The target is a bacterial protein containing a carboxymuconolactone decarboxylase-like domain. The site considered here is formed by helices and adjoining loops, and mixes hydrophobic side chains with charged and polar ones.

Target sequence: MKKYNPRLQAAIFEVVDNQMSAGDPPETKETFERLLGEGFSKEDVKKLIGQAICVEIYCIGKYREEFDRERYIRNLRNLPKEPEE

The binder is a nanobody of 126 residues, which starts as: QVQLVESGGGLVQAGGSLRLSCAVSGRDSSINAYGWFRQAPGKEREFVAGILLLMGKTYVADSAKGRFTISRDNAKNSVYLQMDSLKPEDTALYYCAAGEILTERRLRNPEEYDYWGQGTQVTVSS

This is the structural model for those sequences.
């Protein structure tokens, strides 16, 4: 994300935490554990997952799309590769 | 600039149903949530139902759980509140609201919403 916004980052981290607590999608926690095992810090893992969330936020706002669960999950599985629209 | 216009309110007997509509016009690419709130005379606005466009999740206040359903028609740019099994305690002015909200916790807080409709009156007689 080119513009830094501490309030936005905190909200996105809360989204990540909520997904893991709910187990929905289950792939968020799976990705979190996988990236920890690959050597990323907890904060960096949340930032990486946050990039996939930001794709969905962008598409919802810019293109008036509905949330695309399959794209989100595909982007999670490909992390740390940059998420794709 | 975004405008929200509610409709569908009215007088209904207890046990009846109403469907509220919220027509959304204008553009703000930051909007990713909608909520319904209500306000009875002399009381604060309270959360009724909301939808987070991220994940497409809906939430309903405990007092309305099992009776009210929020939905969105993206093609018509409209938000709905289906109200079933209405009670006299549901009597209030009902507002549609929109904002940049990503979590359930903030969805329930009226201060998080940037745009509000004028409200539509719902009156439930016993």
């Amino acid at each position: 994300m080119k513009k830094y916004n501490p309030r936005l980052q905190a909200a996105i981290f809360e989204v990540v935490d909520n997904q893991m607590s709910a187990g929905d999608p289950p792939e968020t926690k799976e990705t979190f554990e996988r990236l920890l095992g690959e050597g990323f810090s907890k904060e960096d893992v949340k930032k990486l997952i946050g990039q996939a969330i930001c794709v969905e936020i962008y598409c919802i706002g810019k293109y008036r799309e509905e949330f695309d669960r399959e794209r989100y999950i595909r982007n999670l599985r490909n992390l740390p590769k940059e998420p794709e629209e | 600039q975004v405008q929200l216009v509610e409709s569908g309110g009215g007088l209904v007997q207890a046990g009846g149903s109403l469907r509220l509509s919220c027509a959304v016009s204008g553009r703000d690419s930051s909007i990713n949530a909608y909520g319904w709130f209500r306000q009875a005379p002399g009381k604060e606005r309270e959360f009724v139902a909301g939808i987070l466009l991220l994940m497409g999740k809906t939430y309903v206040a405990d007092s309305a759980k099992g009776r009210f359903t929020i939905s969105r028609d993206n093609a018509k740019n409209s938000v709905y509140l289906q109200m079933d099994s209405l009670k006299p305690e549901d009597t209030a002015l009902y507002y549609c609201a929109a904002g940049e909200i990503l979590t359930e916790r903030r969805l329930r807080n009226p201060e998080e919403y940037d745009y509000w409709g004028q409200g539509t009156q719902v009156t439930v007689s016993s």

All structures and binding effects described here are computed predictions rather than measurements. Residues are numbered sequentially along each chain, not by an antibody scheme.

In the starting model, Arg27 and Ser29 of the binder's CDR1 rest against target Arg64 and Gly61, respectively. In CDR2, Leu53 meets target Ile60, Leu54 meets target Val15 and Phe67, Met55 lies against target Asp24, Pro25 and Phe67, and Lys57 forms a salt bridge with Asp24. In CDR3, Leu102 touches target Ile57, while Thr103 and Arg105 engage target Glu14. Each step modifies the best design so far, called the template.

Following S29D+L54M, the complex is predicted to be far less stable. The changes add a charge to CDR1 and replace a branched CDR2 side chain with a flexible one. The binder can no longer be placed reliably, so no contacts show which change is responsible. The starting design remains the template.

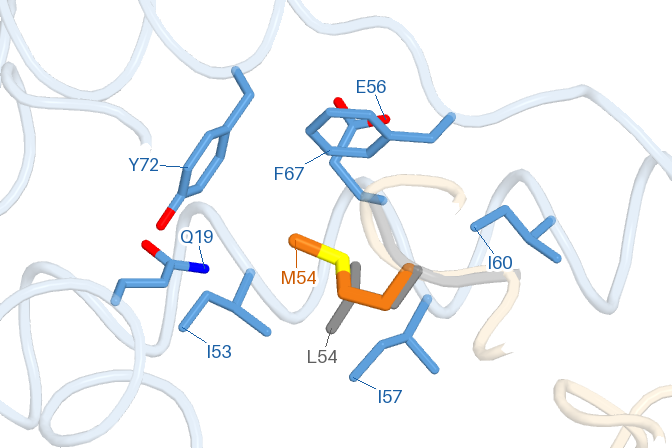
L54M, with the old side chain in gray, the new one in orange and target residues, including Ile57, Ile60 and Phe67, in blue. These views use one predicted model apiece and draw its polar contacts as dashes; some don't hold up in repeat predictions, and the text doesn't count them.

The next step, S29D+M55E+E111G, probably gives a better binder. Binder Asp29 now reaches target Lys62 as well as Gly61. Binder Glu55 leaves target Asp24 and Pro25, keeps Phe67, and lies against Gln19 with a hydrogen bond to it. Position 111 in CDR3 has no lasting contact before or after. An acid beside lysine and a hydrogen-bond acceptor beside glutamine are both plausible gains, though their shares are unknown. All three changes enter the template.

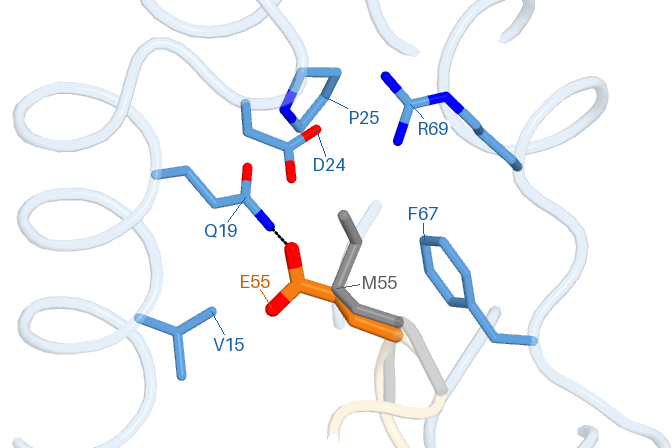
M55E beside target Gln19, Asp24, Pro25 and Phe67.

In the D29E+E55Y variant, predicted recognition of the target is far poorer. Binder position 29 grows longer beside target Gly61 and Lys62, and a bulky ring replaces the carboxylate bonded to target Gln19. Crowding is possible at either place, but no dependable complex emerges to show it, and the template stands.

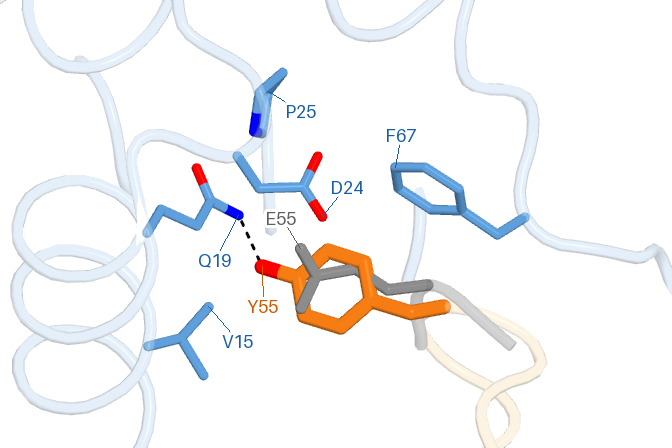
E55Y with target Val15, Gln19, Asp24 and Phe67.

With D29H, the modelled association seems to deteriorate. Histidine still touches target Gly61 and Lys62, and binder Thr103 and Arg106 gain a hydrogen bond and a salt bridge, respectively, with target Glu14. However, the backbone of binder Gly26 loses its hydrogen bond to target Arg64, and binder Glu55 loses its packing against target Gln19. The smaller, acidic aspartate may seat CDR1 better along this basic stretch, and it is retained.

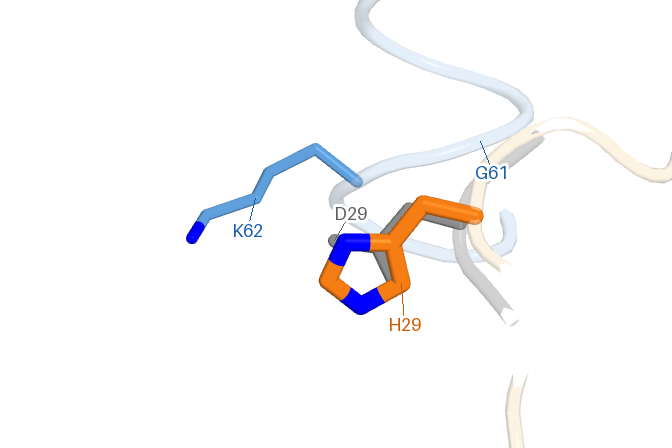
D29H next to target Gly61 and Lys62.

Following D29S+L53I+E55I, the computed complex is much less stable, and its geometry is uncertain. The binder loses its acid near target Lys62, alters the branching of the side chain on target Ile60, and gives up the group that bonds to target Gln19. Any of these could contribute, and none is kept.

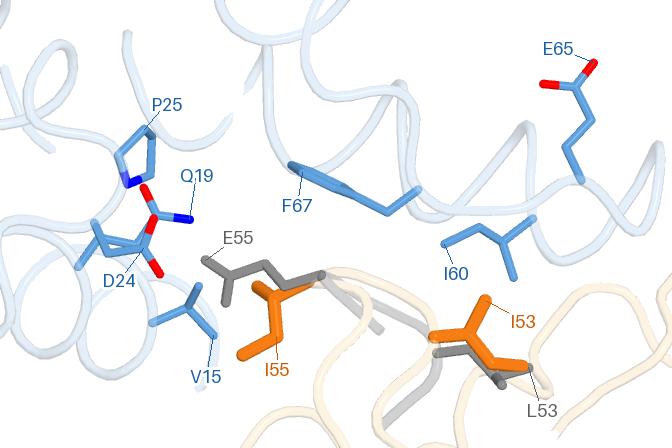
E55I and L53I among target Gln19, Ile60 and Phe67.

R27N+K57R+L102I is probably neutral for predicted binding. At binder position 27, arginine donates a hydrogen bond to the backbone of target Lys62 but sits near the like charge of Arg64, whereas asparagine makes no persistent contact. Binder Arg57 preserves the salt bridge to target Asp24. Binder Ile102 adds target Ile12 and Val15 to the leucine's Ala11 and Ile57, and binder Thr103 also reaches Ala11. Gains and losses may cancel, or each may be small. The template is unchanged.

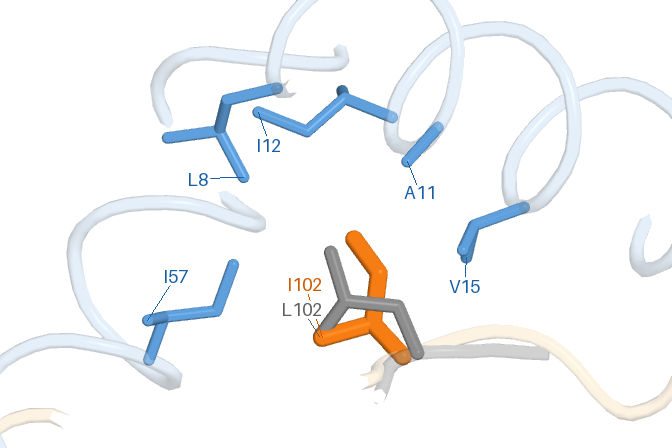
L102I with target Ala11, Ile12, Val15 and Ile57.

In the L102E variant, recognition is expected to be far poorer. The CDR3 leucine lies against target Ala11 and Ile57, which offer a carboxylate nothing in return for the water it would shed. No trustworthy placement is found, but the cost of burying a charge is a likely explanation. Leucine stays.

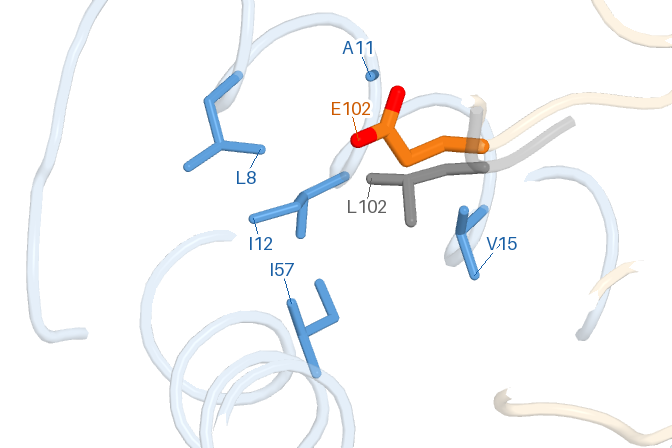
L102E laid onto the earlier design's pose, near target Leu8, Ala11, Val15 and Ile57.

With N32W, the predicted association improves. The CDR1 asparagine only grazes target Ile57, whereas tryptophan spreads across target Leu8, Ile57 and Ile60 and forms a hydrogen bond to the Ile57 backbone. Indole combines a broad nonpolar face with a donor, which appears to suit this patch. Binder Leu54 also shifts from target Ile53 to Ile57, and binder Arg27 comes near the positive charge of target Lys62. Trp32 joins the template.

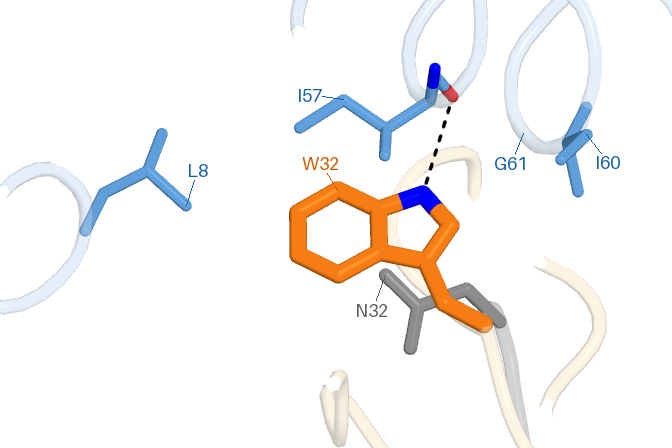
N32W with target Leu8, Ile57, Ile60 and Gly61.

Following W32F+E55T, the complex is predicted to be far less stable, with no well-defined arrangement. Phenylalanine cannot donate the hydrogen bond to target Ile57, and threonine is probably too short to reach target Gln19. These effects cannot be separated, and both changes are dropped.

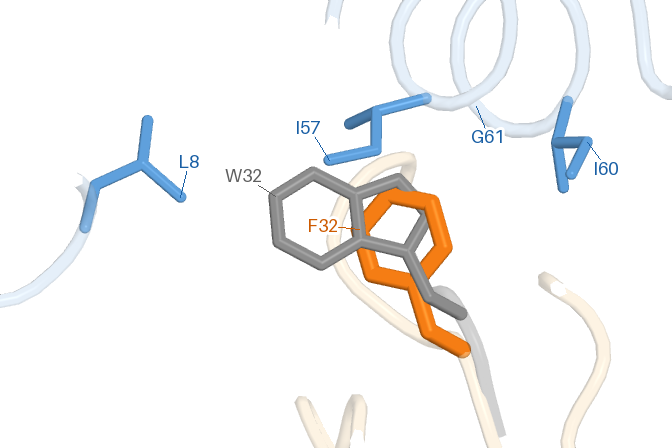
W32F beside target Leu8, Ile57 and Ile60.

R105H probably leaves computed binding about where it is. The CDR3 salt bridge to target Glu14 becomes a hydrogen bond to the same residue, suggesting that a polar partner suffices here without a full positive charge. The template keeps arginine.

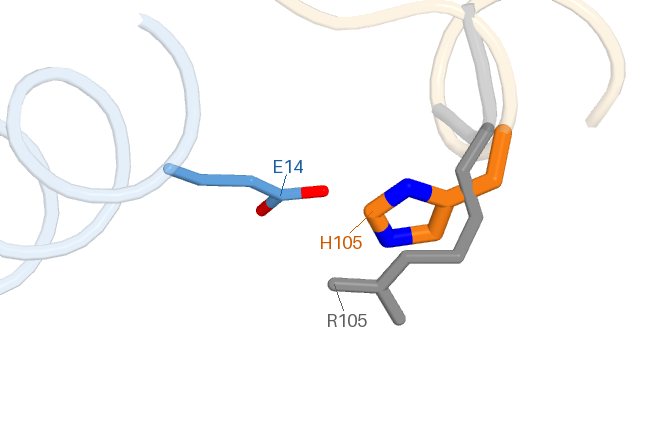
R105H and target Glu14.

In the D29S+E55D variant, modelled recognition is poorer. Binder Ser29 retains target Gly61 but loses the packing and salt bridge that Asp29 makes with target Lys62 in the current template. Binder Asp55 keeps its charge yet no longer holds target Gln19 or Phe67, presumably because it is a methylene shorter. A new hydrogen bond from binder Thr103 to target Glu14 does not compensate, nor does the separation of binder Arg27 from target Lys62. Neither change is adopted.

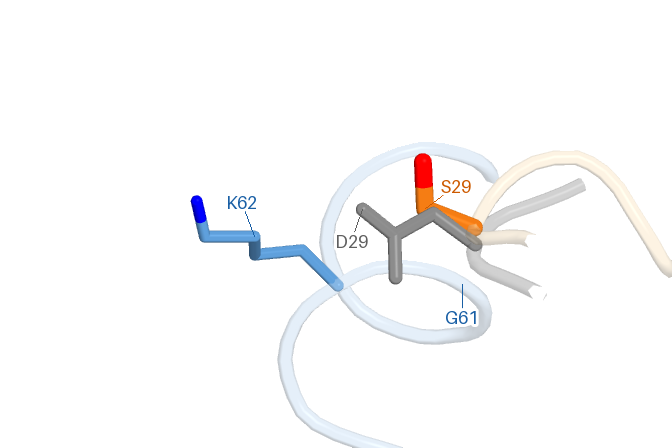
D29S near target Gly61 and Lys62.

With D29F+W32G, the predicted association deteriorates sharply, and the binder finds no reliable position. Glycine removes the whole side chain covering target Leu8, Ile57 and Ile60, while phenylalanine puts an uncharged ring where an acid pairs with target Lys62. Either could unseat CDR1, and the template is left as it is.

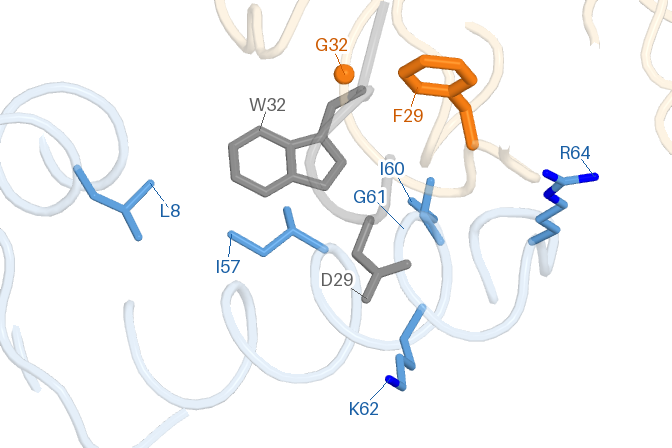
W32G and D29F laid onto the earlier design's pose, with target Leu8, Ile57, Ile60, Gly61 and Lys62.

Following E55K, the complex is expected to be much less stable. The glutamate's contacts with target Gln19 and Phe67 disappear, and lysine merely brushes target Asp24. Binder Lys57 also loses its salt bridge to Asp24. A nearby acid thus does not guarantee a place for a positive charge, and lysine may fail because it cannot accept a hydrogen bond from Gln19 and disturbs its basic neighbour. Glu55 remains in the template.

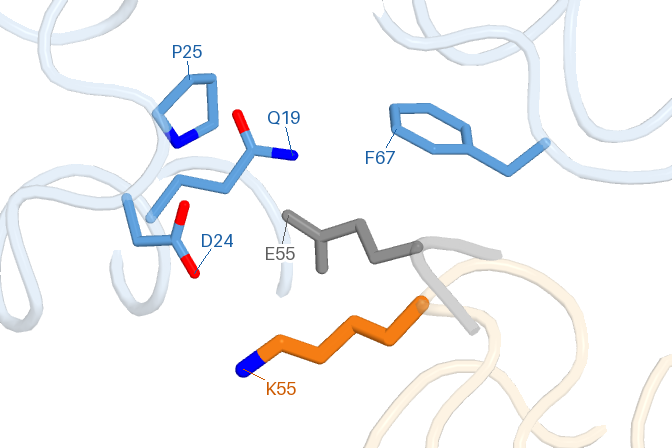
E55K with target Gln19, Asp24, Pro25 and Phe67.

R27Y+L53V is predicted to make a far worse binder. Tyrosine removes a positive charge near target Lys62, while valine shortens the side chain resting on target Ile60. Lost reach in CDR2 is one possible cause, but without a credible model of the complex the contacts cannot settle it. The pair is set aside.

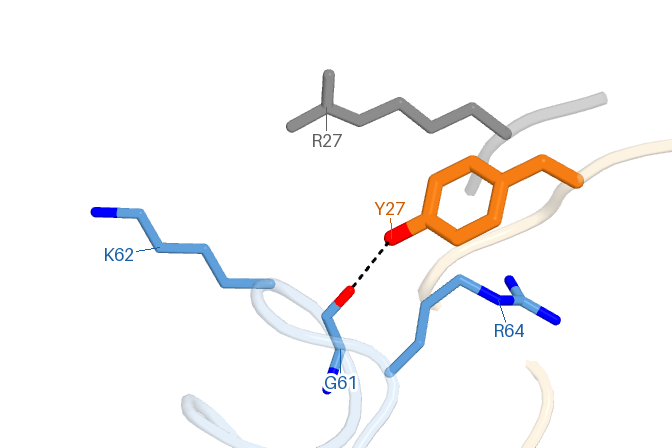
R27Y beside target Gly61, Lys62 and Arg64.

In the R27F+R106Q variant, computed recognition is better. Binder Phe27 lies against target Lys62, where arginine brings like charges together, although binder Asp29 loses its salt bridge to that lysine. Position 106 in CDR3 trades a marginal contact with target Glu14 for an equally faint one with Ala11. Replacing repulsion with packing is an attractive explanation, but neither change is tested alone. Both enter the template.

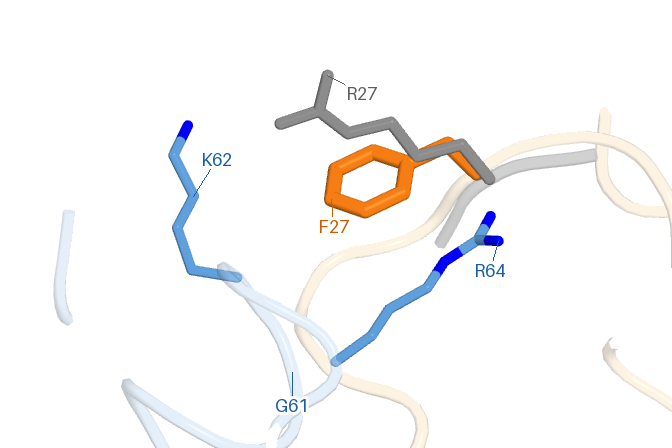
R27F beside target Gly61, Lys62 and Arg64.

With E55L+L102F, the modelled association seems to deteriorate greatly, leaving the binder's placement unresolved. Leucine at binder position 55 cannot form the hydrogen bond to target Gln19, and a rigid ring at binder position 102 may be too large for the space by target Ile57. Neither is carried forward.

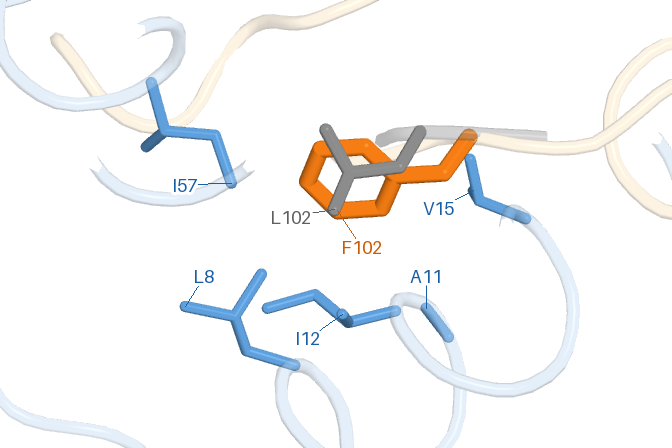
L102F among target Leu8, Ala11, Ile12, Val15 and Ile57.

Following W32N+E55M, which restores two starting residues, the predicted complex is less stable. Binder Asn32 holds none of the tryptophan's contacts with target Leu8, Ile57 and Ile60. The binder also docks differently, with Met55 against target Ile12, Phe13, Lys47, Gly50 and Gln51 instead of Gln19 and Phe67. This suggests that binder Trp32 and Glu55 together help fix the orientation, and the template keeps both.

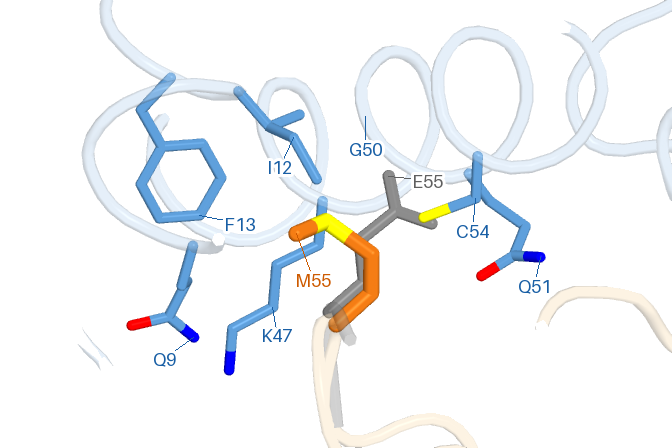
E55M, with the old binder laid onto the new pose, near target Ile12, Phe13, Lys47, Gly50 and Gln51.

The best design overall carries R27F+S29D+N32W+M55E+R106Q+E111G. It is predicted to bind far better than the starting design, and its interface is modelled with confidence.

Its sequence is: QVQLVESGGGLVQAGGSLRLSCAVSGFDDSIWAYGWFRQAPGKEREFVAGILLLEGKTYVADSAKGRFTISRDNAKNSVYLQMDSLKPEDTALYYCAAGEILTERQLRNPGEYDYWGQGTQVTVSS

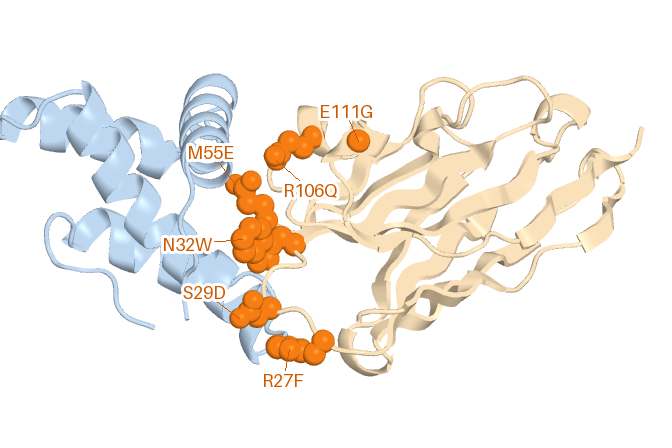
The whole final complex, with the target in pale blue, the binder in pale orange and the side chains that differ from the start as orange spheres.

Against this target, the predictions favor a binder that covers the hydrophobic helical surface and matches the polar groups around it. Single changes give the clearest support to binder positions 32, 55 and 102. Tryptophan at 32 spans target Leu8, Ile57 and Ile60 and bonds to the backbone, glutamate at 55 reaches target Gln19 and Phe67, and an aliphatic residue at 102 meets target Ile57. Beside target Lys62, the preferred binder residues are aspartate at 29 and, less certainly, phenylalanine at 27.

Binder Leu53 and Leu54 extend the nonpolar surface and seem worth keeping, although they are only ever varied alongside other positions. Around the edge, the models accept lysine or arginine at binder position 57 for target Asp24, and arginine or histidine at 105 for target Glu14. In the final model, binder Glu100 and Glu112 also form salt bridges with target Arg7, while binder Gly26 and framework Asn74 form hydrogen bonds with target Arg64. The predictions argue against an acid at binder position 102, lysine at 55, histidine at 29, and combinations that shrink Trp32 or give up the length and carboxylate of Glu55.